Substitutions in a minibinder for GFA

The target is the bacterial glutathione-dependent formaldehyde-activating enzyme GFA.

Target sequence: MAFKTYQGGCHCGAVRFAVRVDRHEVVDCNCSICQKKGFLHLIVPPEQFELIQGADALSTYTFNTGIAKHHFCSTCGIHPFYRPRSHPDQYDVNARCLDNDAVQQFAIKPFDGKNWEQNLDSIR

Starting binder sequence: GIRREFRRLRRMVRRYVTYPKSRRQFLRELRRFEREVLELEERSPEAAEERLEKVIDEYQHDIFEAALAVAQQ

The predicted pose of the binder on its target:
Amino acid sequence: MAFKTYQGGCHCGAVRFAVRVDRHEVVDCNCSICQKKGFLHLIVPPEQFELIQGADALSTYTFNTGIAKHHFCSTCGIHPFYRPRSHPDQYDVNARCLDNDAVQQFAIKPFDGKNWEQNLDSIR
Amino acid sequence: GIRREFRRLRRMVRRYVTYPKSRRQFLRELRRFEREVLELEERSPEAAEERLEKVIDEYQHDIFEAALAVAQQ
């Protein structure tokens, strides 16, 4: 098994990260927040992720109950990554934010979040 | 009803949120929100329904993330 390292970040360059990937599969959820962010989900353990710069450039969006936190670049508004509440040791990386259109190297697996109860077993 | 929806959410959390600390936290939150929505229903069924929809929306996203985190490991 071989790891490949990708760099990425927001649009303006304030937030930069590196991610090491050994499985080239991402999930495209059609729920409202995921669609509006344009977020392609790539979840990795902490040893596969490094924030290179921009911790101070990240702001937080919350909605509904206010508990879930969604990070975005305070300058350009891009959502480059965040940490899932259920797995706070991990990083959820937006594969659209990888440099050089590297997302093209990934298989994109759709998930219908509008019928989420019926479809959750399909991503297990 | 409200109680049925919260039973469903708790069932989904138990099935898909595998970290014990996270699962316990989600279940505590859902018990608190259930009490809040039931209390609100006594004053305004319309407001309670709106609150319930917001709780469901947020937790379905969190549960999706939990299932995905396991699948992508």

All structures and binding effects here are predicted by computation, and none is measured in an experiment.

1. Q: What happens when binder Arg15 goes to Lys and Glu65 to Leu? A: The pair is predicted to be tolerated, with no clear gain. Lys15 on helix 1 keeps the salt bridge to target Asp121. Leu65 on helix 3 still touches target Pro84, but gives up a hydrogen bond to Tyr82 while removing a negative charge near Asp92. These effects may offset each other. The starting design remains the running best.

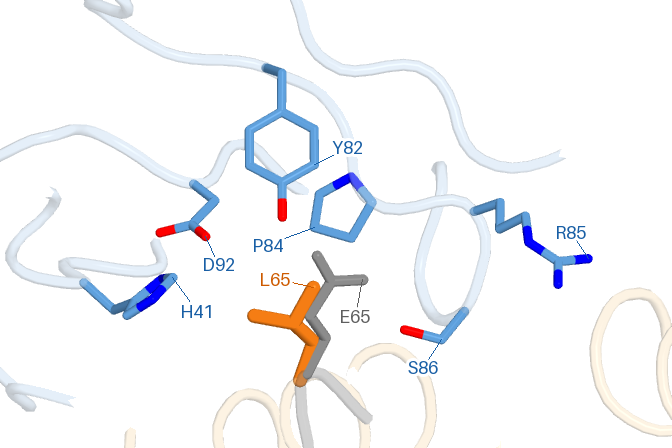
Glu65 to Leu near target Tyr82, Pro84 and Asp92, with the old side chain gray, the new one orange and target residues blue. Throughout, dashed lines are the polar contacts of just the one model drawn; the text goes by what most predictions agree on, which may be fewer bonds.

2. Q: How does the binder fare with Gln25 to Met and Arg51 to Lys? A: It is expected to bind about as well as the running best, which stays. On helix 2, Gln25 and Met25 both merely graze target Arg85. On helix 3, Lys51 loses the faint contact Arg51 has with target Asn64 and Thr65. Both positions seem peripheral.

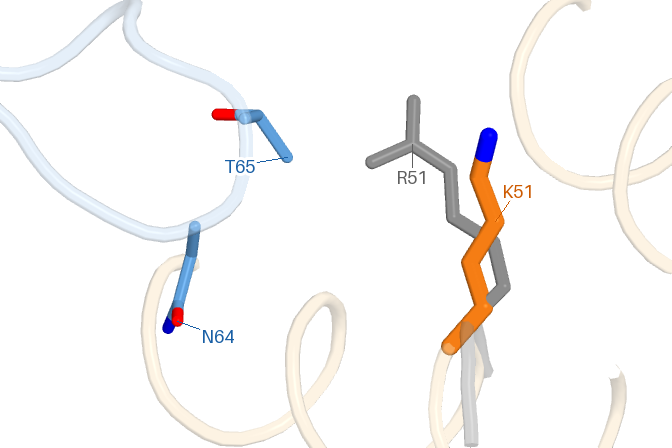
Arg51 to Lys, shown with target Asn64 and Thr65.

3. Q: What is the effect of Arg32 to Glu with Glu58 to Arg? A: The mutant is computed to be unfavorable and is dropped. Glu58 on helix 3 hydrogen-bonds to the side chain of target Thr65 and the backbone of Thr65 and Ala68. A carboxylate suits such a loop because it can accept bonds from backbone amides. Arg58 cannot, and rests against target Phe63 instead. Position 32 on helix 2 loses only a marginal contact with target Ile67, so it is the less likely cause.

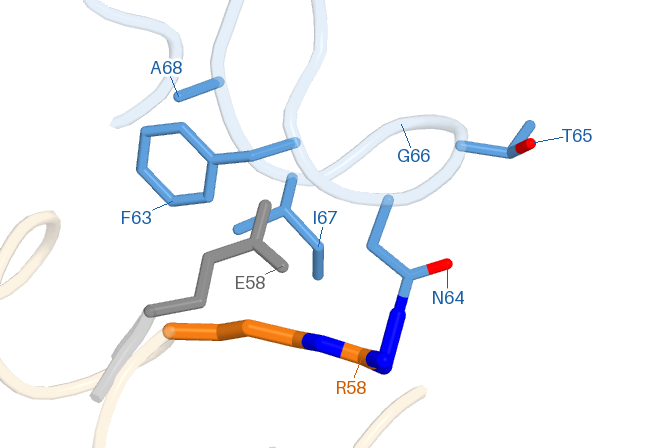
Glu58 to Arg beside the target loop from Phe63 to Ala68.

4. Q: What follows from Gln60 to Phe and Ala66 to His, both on helix 3? A: The pair is predicted to be severely damaging and is discarded. In the running best, Gln60 lies against target Trp116 and hydrogen-bonds to it, while Ala66 just reaches target Ser86 and His87. The mutant cannot be placed reliably on the target, so its contacts are unknown. Either ring might cause crowding.

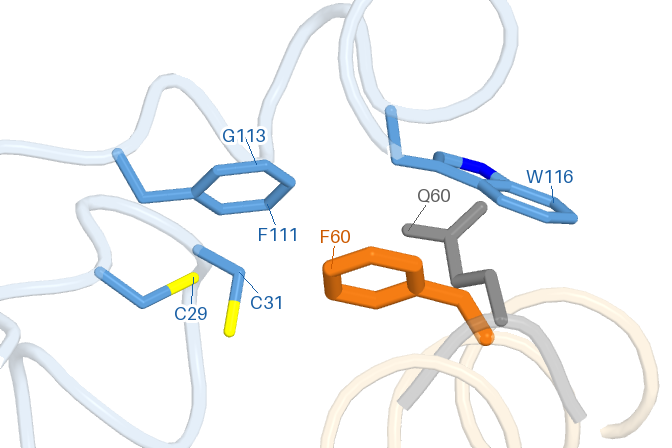
Gln60 to Phe, shown with target Cys31, Phe111, Gly113 and Trp116.

5. Q: How do Tyr19 to Ser and Ala69 to His affect the binder? A: Together they are expected to hurt, and neither is kept. Tyr19, in the loop after helix 1, leans on target His87 and Asp89 and hydrogen-bonds to Asp89 and Gln90. Serine seems too short for this, only brushing target Ser86 and His87. On helix 3, His69 keeps alanine's contact with target His87 but trades Ile43 for Gln90. Either substitution could contribute.

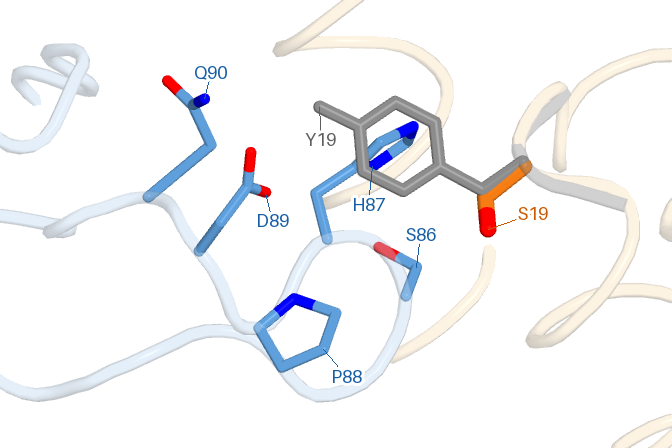
Tyr19 to Ser beside the target loop from Ser86 to Gln90.

6. Q: What do Glu29 to Arg and Lys54 to Gln do? A: This mutant is expected to be a much weaker binder, so the running best stands. Glu29 on helix 2 forms a salt bridge with target Arg85. Arg29 still touches target Ile67 but cannot make that bridge. On helix 3, Gln54 loses both the packing and the backbone hydrogen bond that Lys54 has with target Asn64. The charge reversal is a plausible cause, though it is not tested alone.

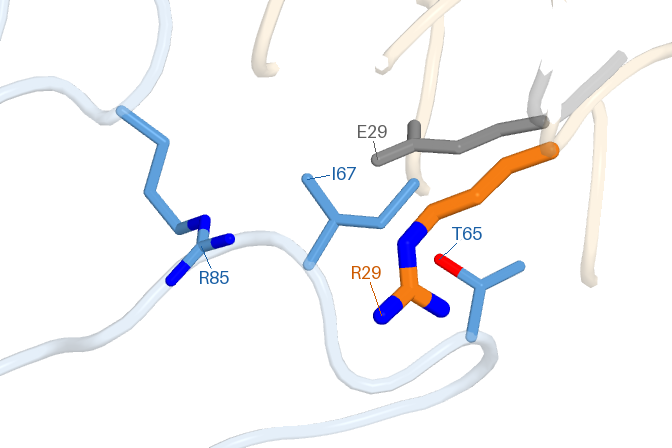
Glu29 to Arg, shown with target Thr65, Ile67 and Arg85.

7. Q: What comes of Tyr19 to Thr with Glu58 to Leu? A: The combination is computed to be unfavorable and is set aside. Thr19 hydrogen-bonds to the backbone of target Ser86 but loses tyrosine's contacts with His87, Asp89 and Gln90. Leu58 meets target Phe63 and Lys69, yet has no polar group to replace glutamate's bonds to Thr65 and Ala68. The new contacts apparently do not make up for the old ones.

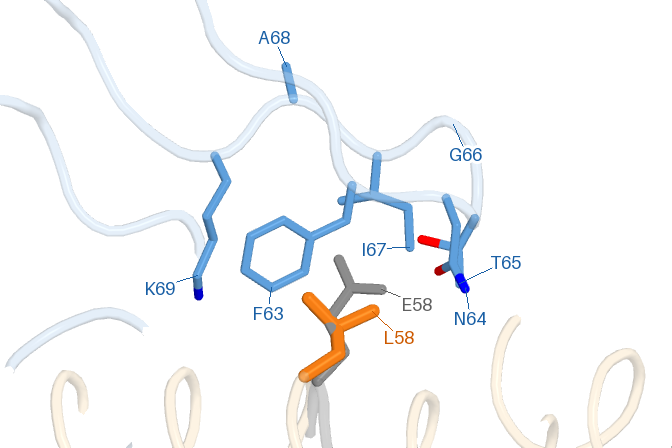
Glu58 to Leu beside the target loop from Phe63 to Lys69.

8. Q: How does the binder respond to Arg8 to Glu and Arg32 to Tyr? A: The substitutions are predicted to be damaging and are not kept. Arg8 on helix 1 forms a salt bridge with target Glu117, whereas Glu8 sets one acid beside another. Binder Arg15 switches its bridge from target Asp121 to Glu117, and binder Leu9 leaves target Trp116. Tyr32 makes no lasting contact, so the disruption along helix 1 probably matters more.

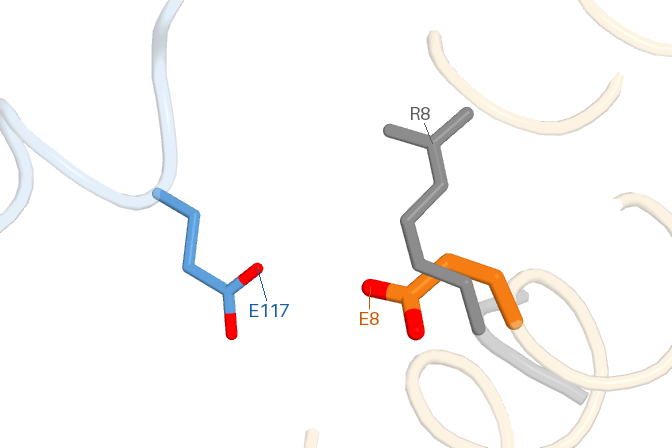
Arg8 to Glu, shown with target Glu117.

9. Q: What about Val70 to Gln and Gln73 to Arg, at the binder's C-terminal end? A: These are expected to hurt, leaving the running best unchanged. Val70 only skims target His87, as Gln73 does target Gln90, and neither replacement holds a contact. Such small losses explain little. Binder Tyr19 also loses its contact with target His87 and its hydrogen bond to Asp89, so the effect may be indirect.

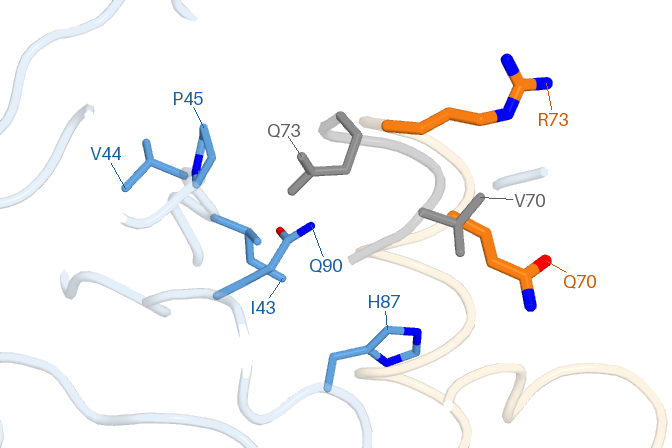
Val70 to Gln and Gln73 to Arg, shown with target Ile43, His87 and Gln90.

10. Q: What results from Tyr19 to Asp and Gln60 to Glu? A: A weaker binder is expected, and the mutant is dropped. Glu60 preserves glutamine's packing and hydrogen bond with target Trp116. Asp19 gives up tyrosine's hold on target His87, Asp89 and Gln90 and only grazes Ser86. The contacts point to position 19, although the added charge at 60 may also count.

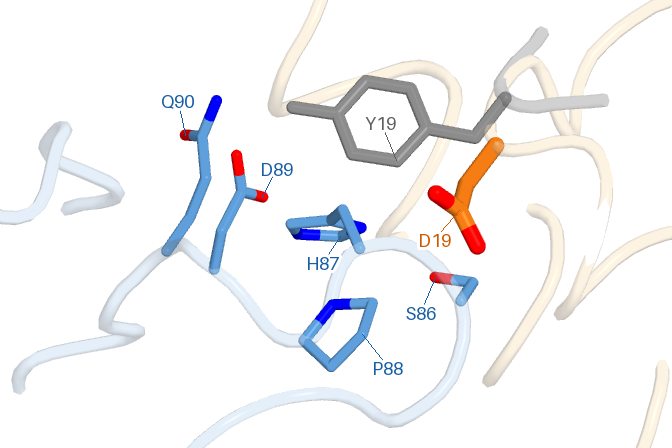
Tyr19 to Asp beside the target loop from Ser86 to Gln90.

11. Q: How do Ala69 to Val and Gln72 to Thr play out? A: They are predicted to be advantageous, and this mutant becomes the running best. Val69 keeps its contacts with target Ile43 and His87 and also reaches Gln90. Near the end of helix 3, Thr72 lies against target Ile43, replacing glutamine's hydrogen bonds to the backbone of Glu25 and Ile43. Compact, branched side chains may fit well around that isoleucine, though the credit cannot be divided. Binder Val17, Thr18 and Tyr19 also gain contacts with target Ser86, His87 and Pro88, respectively.

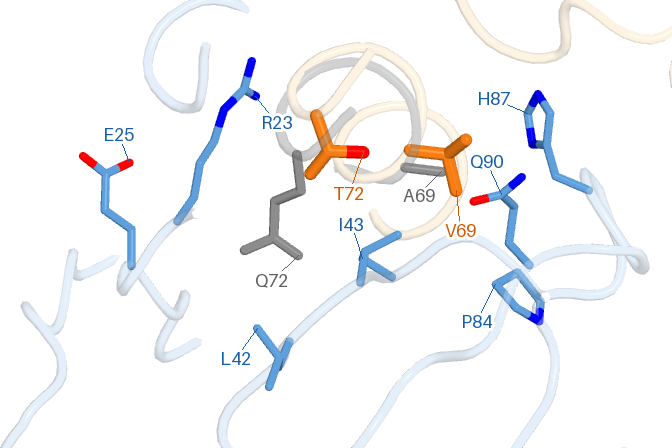
Ala69 to Val and Gln72 to Thr, shown with target Glu25, Ile43, His87 and Gln90.

12. Q: What happens with Tyr19 to Leu and Phe26 to Leu? A: The pair is computed to be unfavorable against the running best and is discarded. Leu19 keeps target His87 but loses Pro88 and Asp89, including the hydrogen bond. Leu26 on helix 2 keeps target Arg85 but loses Ser86. Aromatic rings seem to cover this loop better than leucines do, although neither substitution is tested alone.

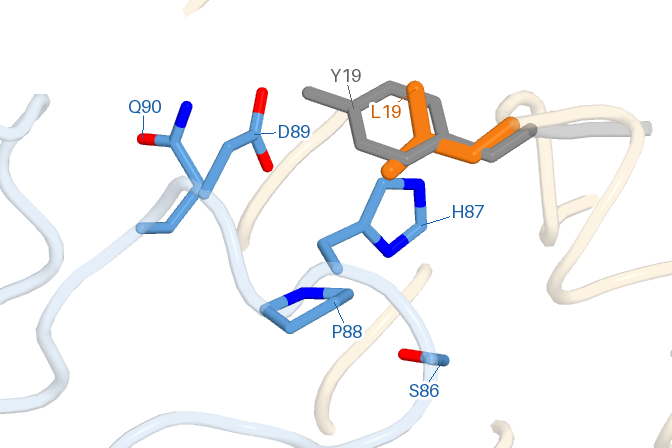
Tyr19 to Leu beside the target loop from Ser86 to Gln90.

13. Q: What does Gln60 to Met do by itself? A: It is predicted to be tolerated, with little change, so Gln60 stays. In the running best, glutamine hydrogen-bonds to target Trp116 and the backbone of Gly113. Methionine loses those bonds but nestles against target Cys31, Gly113 and Trp116. Nonpolar contact from a flexible side chain appears to be a roughly even trade here.

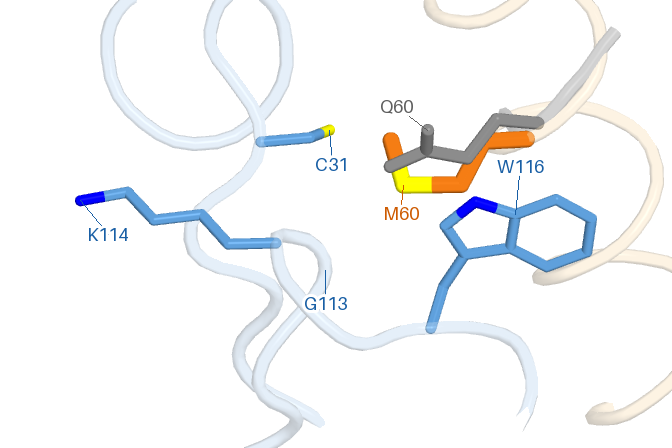
Gln60 to Met, shown with target Cys31, Gly113 and Trp116.

14. Q: What is the effect of Met12 to Phe with Ser22 to Glu? A: Together they are expected to help, and both enter the running best. Phe12 on helix 1 touches target Trp116, Glu117 and Leu120, just as methionine does, but its broad ring may cover them more fully. Glu22 on helix 2 loses serine's hydrogen bond to the backbone of target Ser86, stays against that residue and extends to Pro88. Either substitution could supply the gain.

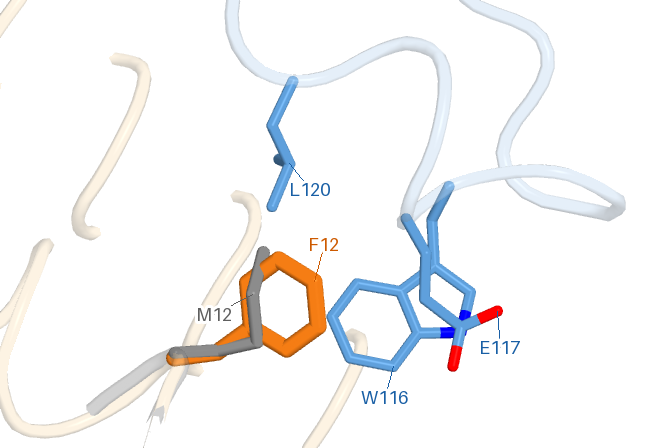
Met12 to Phe, shown with target Trp116, Glu117 and Leu120.

15. Q: How does Glu65 to Val fare alone? A: It is computed to be favorable and joins the running best. Valine keeps the contact with target Pro84 and removes the charge near Asp92, though binder positions 65 and 61 both lose hydrogen bonds to target Tyr82. Relief of repulsion may help. However, leucine also removes that charge in mutant 1, with no net gain. Valine's smaller size may matter, or the other differences between those designs may.

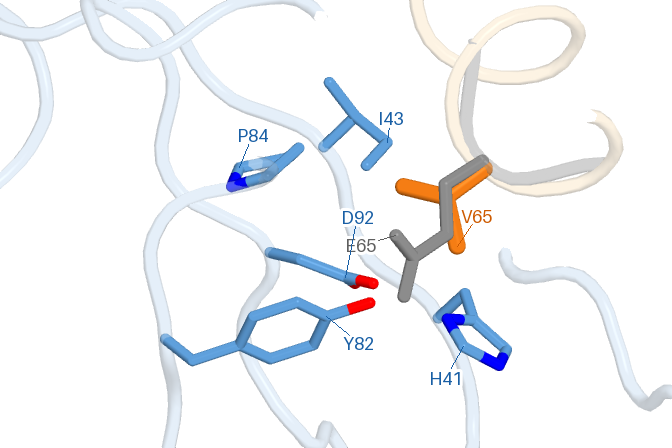
Glu65 to Val, shown with target Tyr82, Pro84 and Asp92.

16. Q: What follows from Glu58 to Phe and Val69 to Ser? A: The mutant is expected to be a weaker binder and is not kept. Phe58 contacts target Phe63 and Ile67 but loses glutamate's hydrogen bonds to Thr65, Ile67 and Ala68. Binder Lys54 and Asp57 also let go of target Asn64. Ser69 keeps target His87 while losing Ile43 and Gln90. Losses at both sites probably contribute.

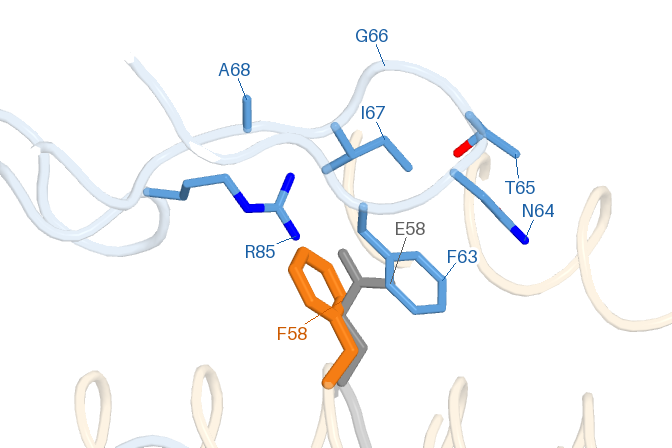
Glu58 to Phe, shown with the target loop from Phe63 to Ala68 and with Arg85.

The overall best is mutant 15, which carries Met12 to Phe, Ser22 to Glu, Glu65 to Val, Ala69 to Val and Gln72 to Thr. It is expected to be a much stronger binder than the starting design, and its interface is predicted with confidence.

Final binder sequence: GIRREFRRLRRFVRRYVTYPKERRQFLRELRRFEREVLELEERSPEAAEERLEKVIDEYQHDIFVAALVVATQ

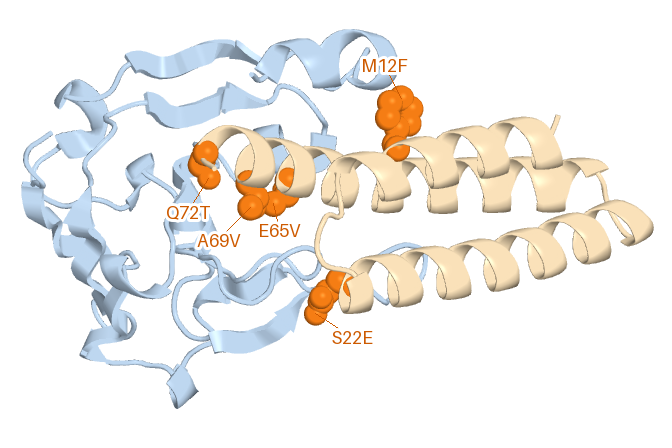
The final complex, with the target pale blue, the binder pale orange and the side chains that differ from the start as orange spheres.

For this target, the predictions favor nonpolar contact along binder helices 1 and 3. Phe12, Leu9 and Ile63 meet target Trp116, where binder position 60 accepts glutamine or methionine. Binder Phe64 and Leu68, never varied, cover target Val27, His41 and Ile123. Compact, branched side chains are favored nearby: Val65 against target Pro84, and Val69 with Thr72 against target Ile43.

The predictions also favor matched polar groups: binder Arg8 for target Glu117, arginine or lysine at 15 for target Asp121, and binder Glu29 for target Arg85. Binder Glu58 and Lys54 hold the target loop from Asn64 to Ala68, while Tyr19, Glu22 and Phe26 cover the one from Arg85 to Asp89. The predictions argue against reversing the charge at binder position 8 or 29, replacing Tyr19 or Glu58, and placing rings at 60 and 66 together. Each warning rests on paired substitutions, so the share due to any one position remains an inference.